Side-chain changes in a nanobody against a cupin protein

The target was a quercetin dioxygenase-like cupin family protein.

Target sequence: MDVAAINQLAAEQLAKAESAESGRSSVTVYSRPGARLRQTLMALTAGNVMGEHKSPGDASLLCIQGRVRLHAGDTELELAPGDLIAVPPQRHDVEALEPSALLLTVALH

Starting nanobody (VHH), numbered sequentially along the chain: QLQLVESGGGLVQAGGSMRLSCAASRNVEGWEVGWHRQAPGKQRELVAKIINRYIRYADSVKGRFTISRDNTKNTVYLQMNSLKVEDTAVYYCAALYWDEEELYWGQGTQVTVSS

Predicted structure:
């Protein structure tokens, strides 16, 4: 049973993201065969955007480091470290305003 | 599985125009899709990308190149105007899904700008 040092992983993944052509780097911090839960730590370089055609079902985003802007319809929200939001049901995007690390939690149906 | 197929490359005179197309094998609405290029002896660099309402251009192509998409055809276009010899490169289409870290790449199409 392994402890995930989320803050340390965030720093490591941000460093990797800076050299990646995608401007992203990620590591799975929770996943098990047959589990209905997956948690992924995603690092984004400044200006990187995560877009979604429609909601992936039950999912949440927790900001670990940095600052991101979520845009859905006419709504804009900023997330700072420690802020958690449910992934909205409508089409949305998340923009990294500075180098940012997010914990994505997805319910696998 | 996503496949990207570029077309529209070739030889063009400096000052000319060319349009590249990137056909995706599936719907890429909501994906980041864009163009990168690699000139001989240089690192591959971003040219332009589009995701939802966000468009980003490399400084070297602003005002000359325009990226657009047609989601009904799963196709992304790069309109290149006022071409310069330094735009000579292999142009690659790339796509990135919202929760992935690795880009999907096309095979590339050569653009050669002659003086």
């Amino acid at each position: 049973m392994d402890v995930a040092a989320i803050n340390q992983l965030a720093a490591e993944q941000l460093a990797k993201a800076e050299s990646a052509e995608s401007g992203r780097s990620s590591v799975t911090v929770y996943s098990r065969p047959g589990a209905r839960l997956r948690q992924t730590l995603m690092a984004l370089t400044a200006g990187n955007v995560m877009g979604e055609h429609k909601s992936p079902g039950d999912a949440s985003l927790l900001c670990i480091q940095g600052r991101v802007r979520l845009h859905a319809g006419d709504t804009e929200l900023e997330l700072a470290p420690g802020d958690l939001i449910a992934v909205p049901p409508q089409r949305h995007d998340v923009e990294a305003l500075e180098p940012s690390a997010l914990l994505l939690t997805v319910a696998l149906h | 599985q996503l496949q990207l197929v570029e077309s529209g490359g070739g030889l063009v005179q400096a000052g000319g125009s060319m349009r590249l197309s990137c056909a995706a094998s599936r719907n890429v609405e909501g994906w980041e899709v864009g163009w990168h290029r690699q000139a001989p002896g240089k690192q591959r660099e971003l040219v332009a990308k589009i995701i939802n309402r966000y468009i980003r251009y490399a400084d070297s192509v602003k005002g000359r190149f325009t990226i657009s998409r047609d989601n009904t055809k799963n196709t992304v276009y790069l309109q290149m105007n006022s071409l310069k010899v330094e735009d000579t490169a292999v142009y690659y289409c790339a796509a990135l899904y919202w929760d992935e870290e690795e880009l999907y790449w096309g095979q590339g199409t050569q653009v050669t700008v002659s003086s």

All structures and binding outcomes described here were predicted by computation, and none was measured.

1. The first variant carried L96I in the binder's CDR3, where leucine rested against the target's Ser22 and Arg24. The change was predicted to leave the stability of the complex about the same, so the starting sequence remained the working design. Ile96 touched only Arg24. Nearby, binder Glu100 lost its backbone hydrogen bond to that arginine, and binder Glu101 stopped packing against it. An aliphatic side chain of equal size seemed tolerable here, despite the lost contacts.

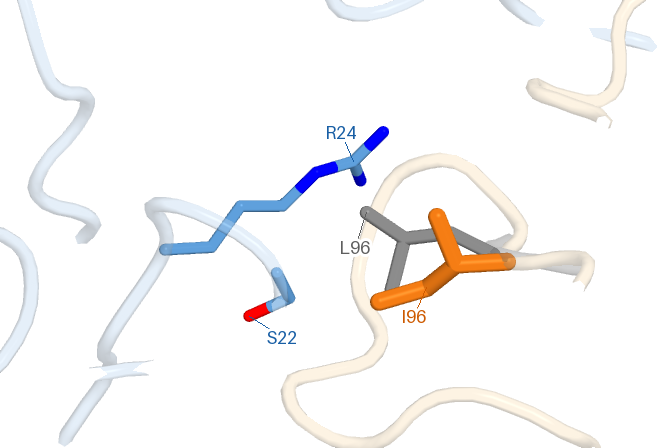
Close-up of L96I with target Ser22 and Arg24, showing the old side chain in gray, the new one in orange and the target's residues in blue. Only one of the repeated predictions is pictured each time, with dashes for its possible hydrogen bonds; a bond that most other predictions lack is treated as absent in the text.

2. W98I/E101V altered two CDR3 residues. Trp98 lay against target Met50, Gly51 and Leu104, with a backbone hydrogen bond to Arg24. Glu101 packed along target Arg24, Ser25 and Ser26, hydrogen bonded to the Ser26 backbone, and used its own backbone to bond to Ser22. The pair was predicted to stabilize the complex and became part of the working design. Both new residues kept the bonds made by their backbones. Ile98 contacted target Gly51 and His53, while Val101 gave up Ser26 and met Arg24, Ser25 and Met42. Nonpolar contact between valine and methionine may have helped, but neither change could be credited separately.

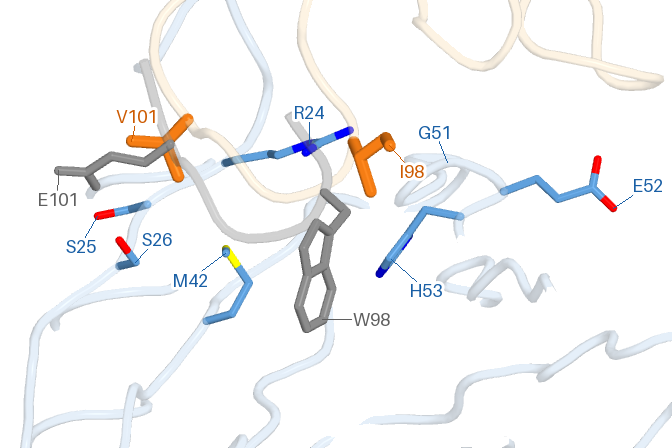
W98I/E101V with target Arg24, Ser25, Ser26, Met42, Gly51, Glu52 and His53.

3. Next came R53V/V101Q. In CDR2, Arg53 packed against and hydrogen bonded to target His71 and formed a salt bridge with Glu76. In CDR3, Val101 touched target Arg24, Ser25 and Met42. This variant was predicted to destabilize the complex greatly and was set aside. It could not be placed reliably on the target, so its contacts were unknown. Valine could not have supplied arginine's charge or side-chain hydrogen bonds, and polar glutamine may have been a poor neighbor for Met42. Either change could have been responsible.

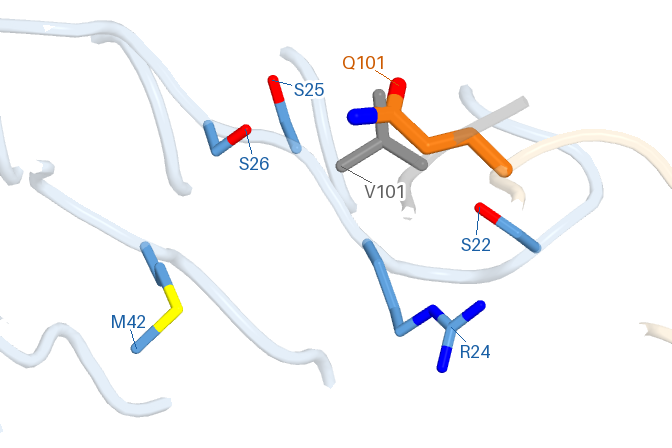
The V101Q change beside target Ser22, Arg24, Ser25, Ser26 and Met42.

4. Y54I replaced a CDR2 tyrosine that lay across target Val49, Asp93 and Glu95 and hydrogen bonded to Asp93. On its own, this change was predicted to destabilize the complex severely, and the working design kept Tyr54. No dependable bound arrangement emerged. Tyrosine offers a broad ring for covering a strand surface and a hydroxyl for pairing with a carboxylate, and isoleucine probably suffered from having neither.

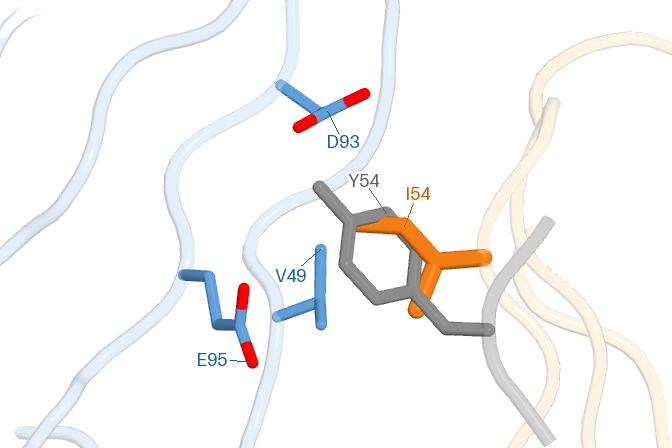
Y54I with target Val49, Asp93 and Glu95.

5. R53K/L103F combined a change at CDR2 Arg53, the partner of target His71 and Glu76, with one at CDR3 Leu103, which leaned on target Glu21 and Ser22. Together they were predicted to destabilize the complex, and neither was kept. Lys53 still hydrogen bonded to His71 but lost the packing and the salt bridge, whereas Phe103 touched the same residues as leucine had. Elsewhere, binder Tyr54 lost contact with target Glu95, and binder Leu96 with target Ser22. Positive charge alone may not have replaced arginine's reach and flat guanidinium group, although the bulkier phenylalanine could also have shifted the fit.

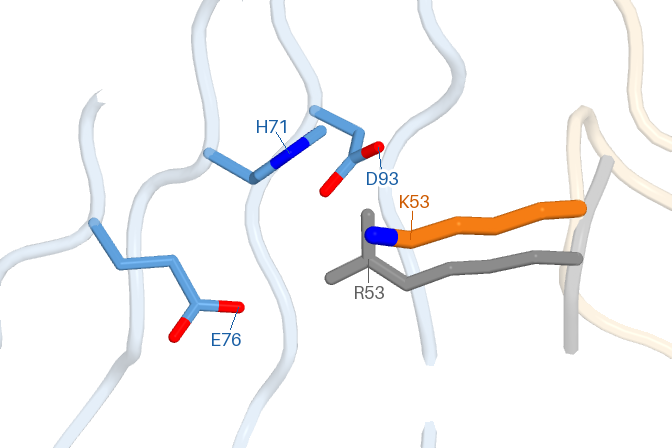
The R53K change with target His71, Glu76 and Asp93.

6. In E100W, tryptophan replaced a CDR3 glutamate whose backbone hydrogen bonded to target Arg24. A large destabilization of the complex was predicted, so Glu100 stayed. The variant had no trustworthy position on the target. Because tryptophan has the same backbone groups, the original contact did not explain the result. Glutamate may have supported the loop's shape or provided a favorable charge near the arginine.

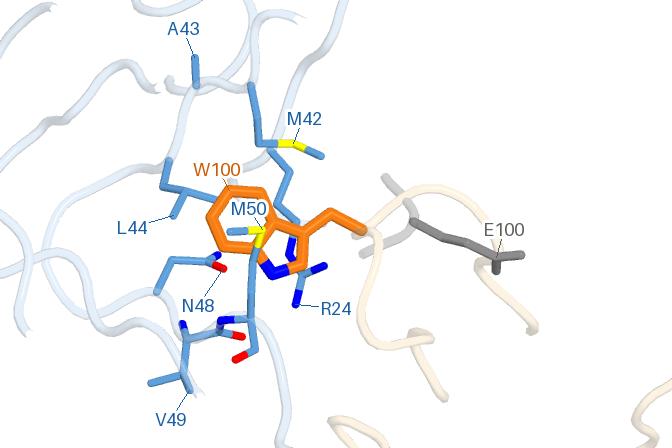
E100W laid onto the earlier design's pose, with target Arg24, Met42, Ala43, Leu44, Asn48, Val49 and Met50.

7. R53Y/V101A changed the CDR2 arginine that engaged target His71 and Glu76, and the CDR3 valine that sat against target Arg24, Ser25 and Met42. The combination was predicted to destabilize the complex strongly and was not carried forward. Its placement was too uncertain to reveal new contacts. Tyrosine could not form a salt bridge, and alanine offered less surface for packing, but the share of each in the outcome remained unknown.

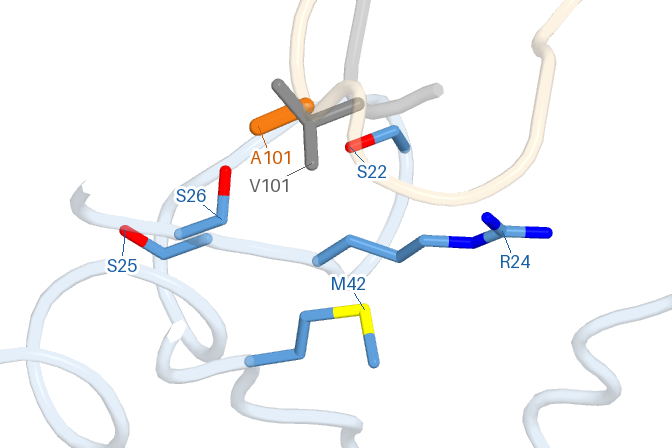
The V101A change among target Ser22, Arg24, Ser25, Ser26 and Met42.

8. The changes in R56T/D99Y fell in CDR2 and CDR3, respectively. Arg56 only grazed target Gly47, and Asp99 made faint contact with target Arg24, Met42 and Met50. The pair was predicted to destabilize the complex by a wide margin, leaving the working design as it was. No reliable bound structure was obtained, and the light original contacts did not account for so large an effect. One or both charged residues might have helped to hold a loop in shape, or tyrosine might have been too bulky.

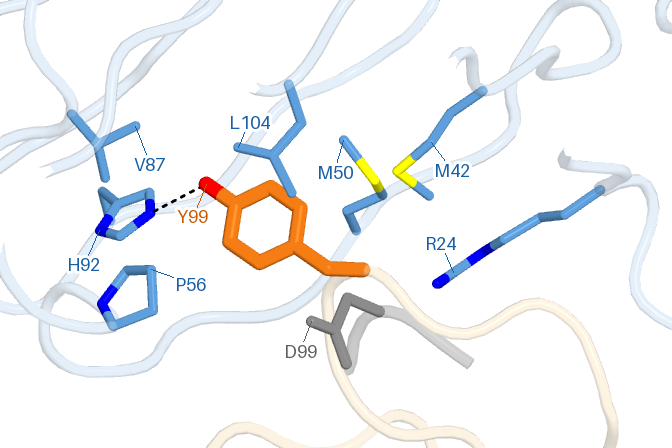
The D99Y change with target Arg24, Met42, Met50, Pro56, Val87, His92 and Leu104.

9. I51V/N52L changed adjacent CDR2 residues. Ile51 contacted target Val49 and Gly51. Asn52, which had hydrogen bonded to target Asp93 in the starting design, by now only brushed Gly51, Glu52 and Asp93. This variant was predicted to stabilize the complex, and it became the working design. Val51 retained the contact with Val49 alone, while Leu52 settled against Gly51, Glu52 and Asp93. Leucine plausibly filled space that asparagine had left loosely occupied, since even acidic residues offer backbone and methylene groups for packing. The smaller residue at binder position 51 may also have contributed.

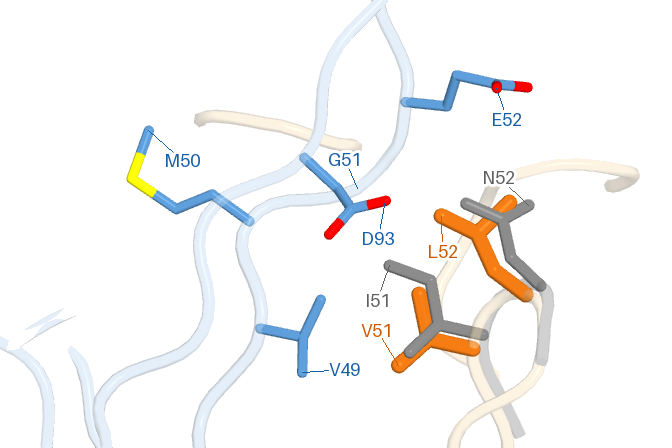
I51V/N52L with target Val49, Met50, Gly51, Glu52 and Asp93.

10. Y54S/I98L followed. In CDR2, Tyr54 covered target Val49 and Glu95 and hydrogen bonded to Asp93. In CDR3, Ile98 lay along target Gly51, Glu52 and His53, with its backbone bonded to Arg24. The changes were predicted to destabilize the complex greatly and were dropped. Leu98 preserved all of those contacts, but Ser54 scarcely reached Val49. Loss of the tyrosine was the likelier cause, in agreement with Y54I. Serine has a hydroxyl too, but apparently on too short a side chain.

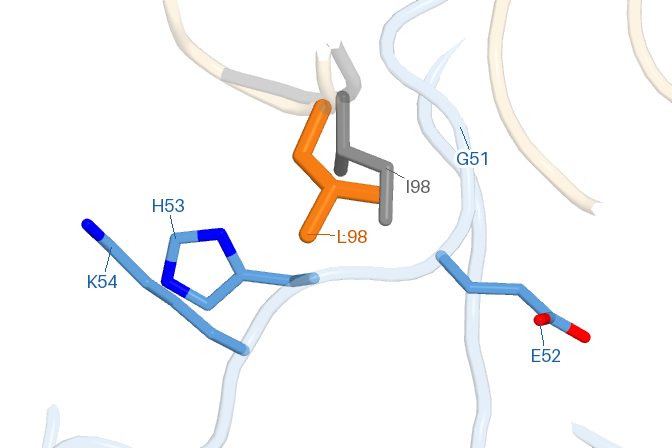
The I98L change beside target Gly51, Glu52, His53 and Lys54.

11. Both changes in K49Q/Y54N lay in CDR2. Binder Lys49 made only glancing contact with target Asn48, while Tyr54 engaged target Val49, Asp93 and Glu95. The prediction was a severe destabilization of the complex, and the working design kept both residues. The variant found no convincing position on the target. Asparagine can form hydrogen bonds but lacks tyrosine's ring and length, which could explain the result, although a cost from removing the lysine could not be excluded.

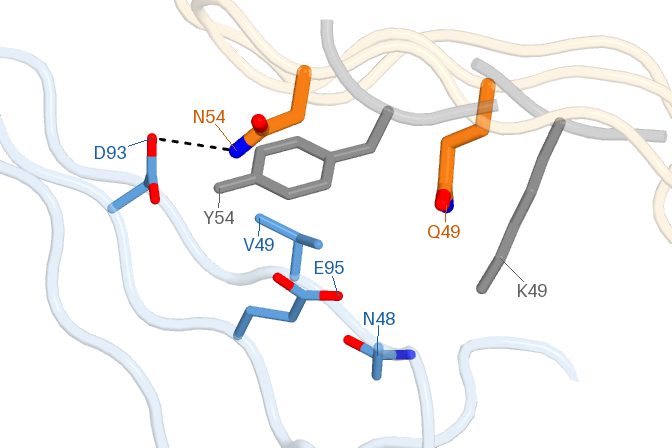
K49Q/Y54N with target Asn48, Val49, Asp93 and Glu95.

12. L96Y/D99R placed larger side chains at two CDR3 positions. Leu96 packed against target Ser22 and Arg24, and Asp99 lightly touched target Arg24, Met42 and Met50. The variant was predicted to destabilize the complex sharply and was discarded. Its new contacts could not be assigned with confidence. Tyrosine may have crowded the leucine's site, or arginine may have been repelled by target Arg24. Both variants that removed binder Asp99 fared poorly, but each carried a second change.

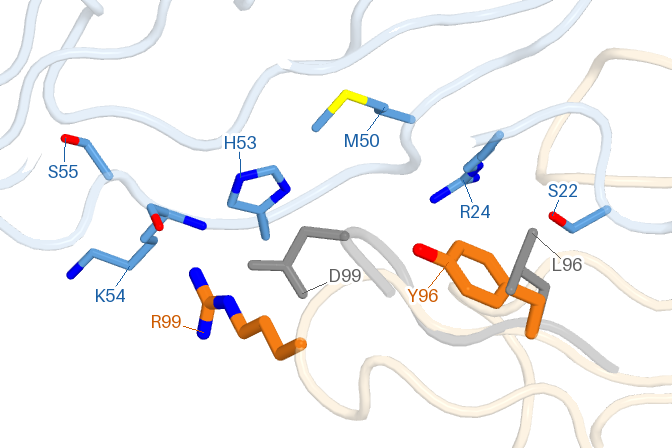
L96Y/D99R laid onto the earlier design's pose, with target Ser22, Arg24, Met50, His53, Lys54 and Ser55.

13. L52Q/I98L involved two residues facing the same target loop. CDR2 Leu52 touched target Gly51, Glu52 and Asp93, and CDR3 Ile98 touched target Gly51, Glu52 and His53. These changes were predicted to destabilize the complex, so neither was adopted. Gln52 hydrogen bonded to the backbone of target Glu52 but packed against that residue alone. Leu98 kept the backbone bond to target Arg24 and packed only against His53. The new hydrogen bond apparently did not repay the thinner packing, though the two changes could not be judged apart.

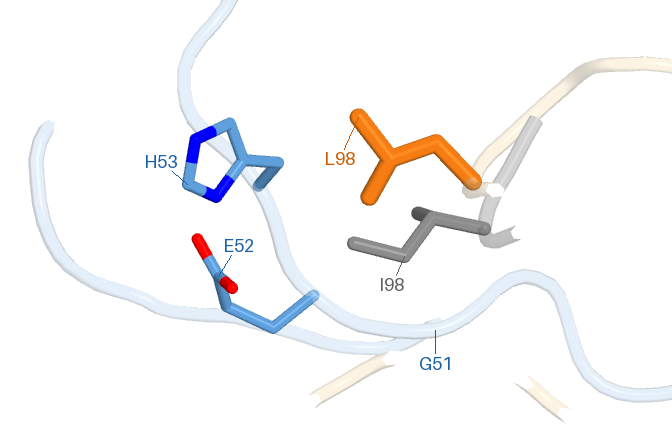
The I98L change with target Gly51, Glu52 and His53.

14. E100L exchanged the CDR3 glutamate, bonded through its backbone to target Arg24, for leucine. This single change was predicted to destabilize the complex heavily, and Glu100 was retained. Leu100 made the same backbone bond, so the contacts left the outcome unexplained. Taken with E100W, it suggested that this position favored a charged or polar side chain over a hydrophobic one, perhaps through solvation or longer-range electrostatics.

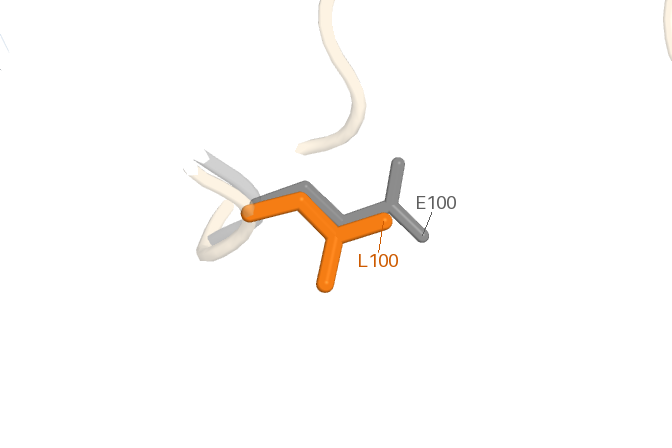
Close-up of E100L, with no target residue near enough to be drawn.

15. I98W put the starting residue back at a CDR3 position where isoleucine contacted target Gly51, Glu52 and His53 and bonded through its backbone to Arg24. The change was predicted to stabilize the complex and entered the working design. Trp98 kept the backbone bond and spread over target Met50, Gly51, His53 and Leu104. In CDR1, binder Gly30 also gained a backbone-to-backbone hydrogen bond with target Glu52. The large indole probably helped by reaching the nonpolar Met50 and Leu104. This hinted that E101V had driven the gain in the second variant, although CDR2 had changed in between.

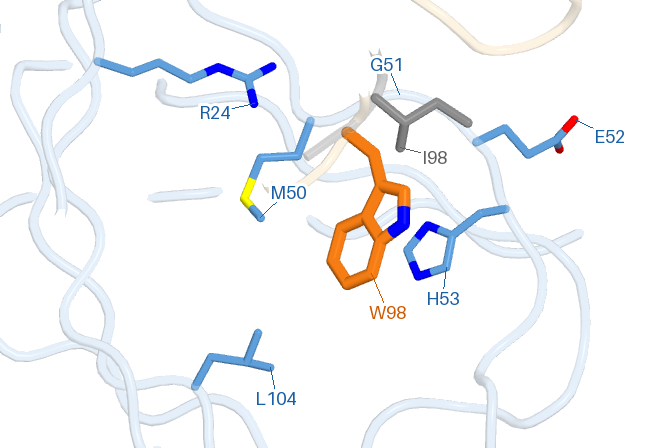
I98W with target Arg24, Met50, Gly51, Glu52, His53 and Leu104.

16. V51L lengthened the CDR2 side chain that rested on target Val49. It was predicted to destabilize the complex, and the working design kept valine. Leu51 touched both Val49 and Gly51 of the target, as the original isoleucine had, so lost contact was not the explanation. The smaller valine may have let the neighboring CDR2 residues sit more comfortably.

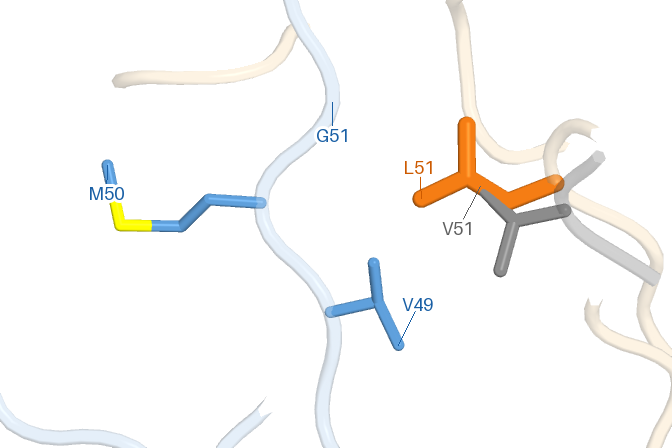
V51L with target Val49, Met50 and Gly51.

The best design overall was the fifteenth variant, which differed from the start by I51V/N52L/E101V. Together these changes were predicted to stabilize the complex greatly, and the interface was modelled with confidence.

Final sequence: QLQLVESGGGLVQAGGSMRLSCAASRNVEGWEVGWHRQAPGKQRELVAKIVLRYIRYADSVKGRFTISRDNTKNTVYLQMNSLKVEDTAVYYCAALYWDEVELYWGQGTQVTVSS

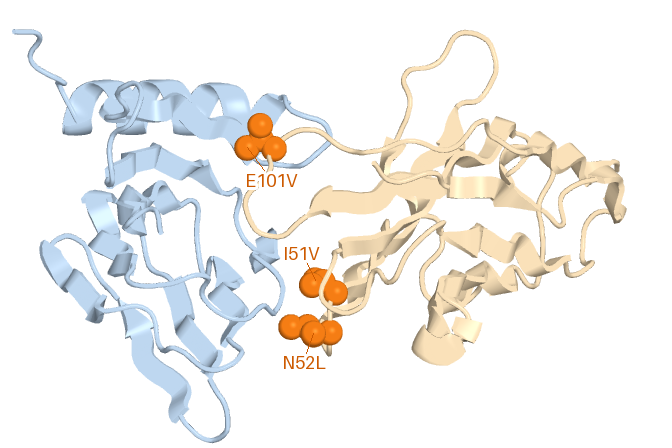
The whole final complex, with the target in pale blue, the binder in pale orange and the side chains that differ from the start as orange spheres.

The predictions favored a binder that engaged this target mainly through CDR2 and CDR3, with an aromatic residue in each. Single changes supported both Tyr54, which covered target Val49 and Glu95 and hydrogen bonded to Asp93, and Trp98, which reached target Met50 and Leu104. Around them, the favored side chains were aliphatic: a small valine at 51 against target Val49, leucine at 52 against target Glu52 and Asp93, and valine at 101 beside target Met42. Arginine was preferred at 53, where it finally packed against target His71 and formed a salt bridge with Asp93. The evidence for positions 52, 53 and 101 came only from paired changes.

In the favored model, target Arg24 was held by backbone hydrogen bonds from binder Tyr97, Trp98 and Glu100, with Leu96 packed alongside. Target Glu21 met binder Leu103 and the framework residues Trp105 and Arg44, the last through a salt bridge. The predictions argued against smaller, nonaromatic residues at binder position 54, hydrophobic replacements for Glu100 and leucine at 51. Less certainly, they disfavored replacing Arg53 or putting a bulky residue in place of Asp99.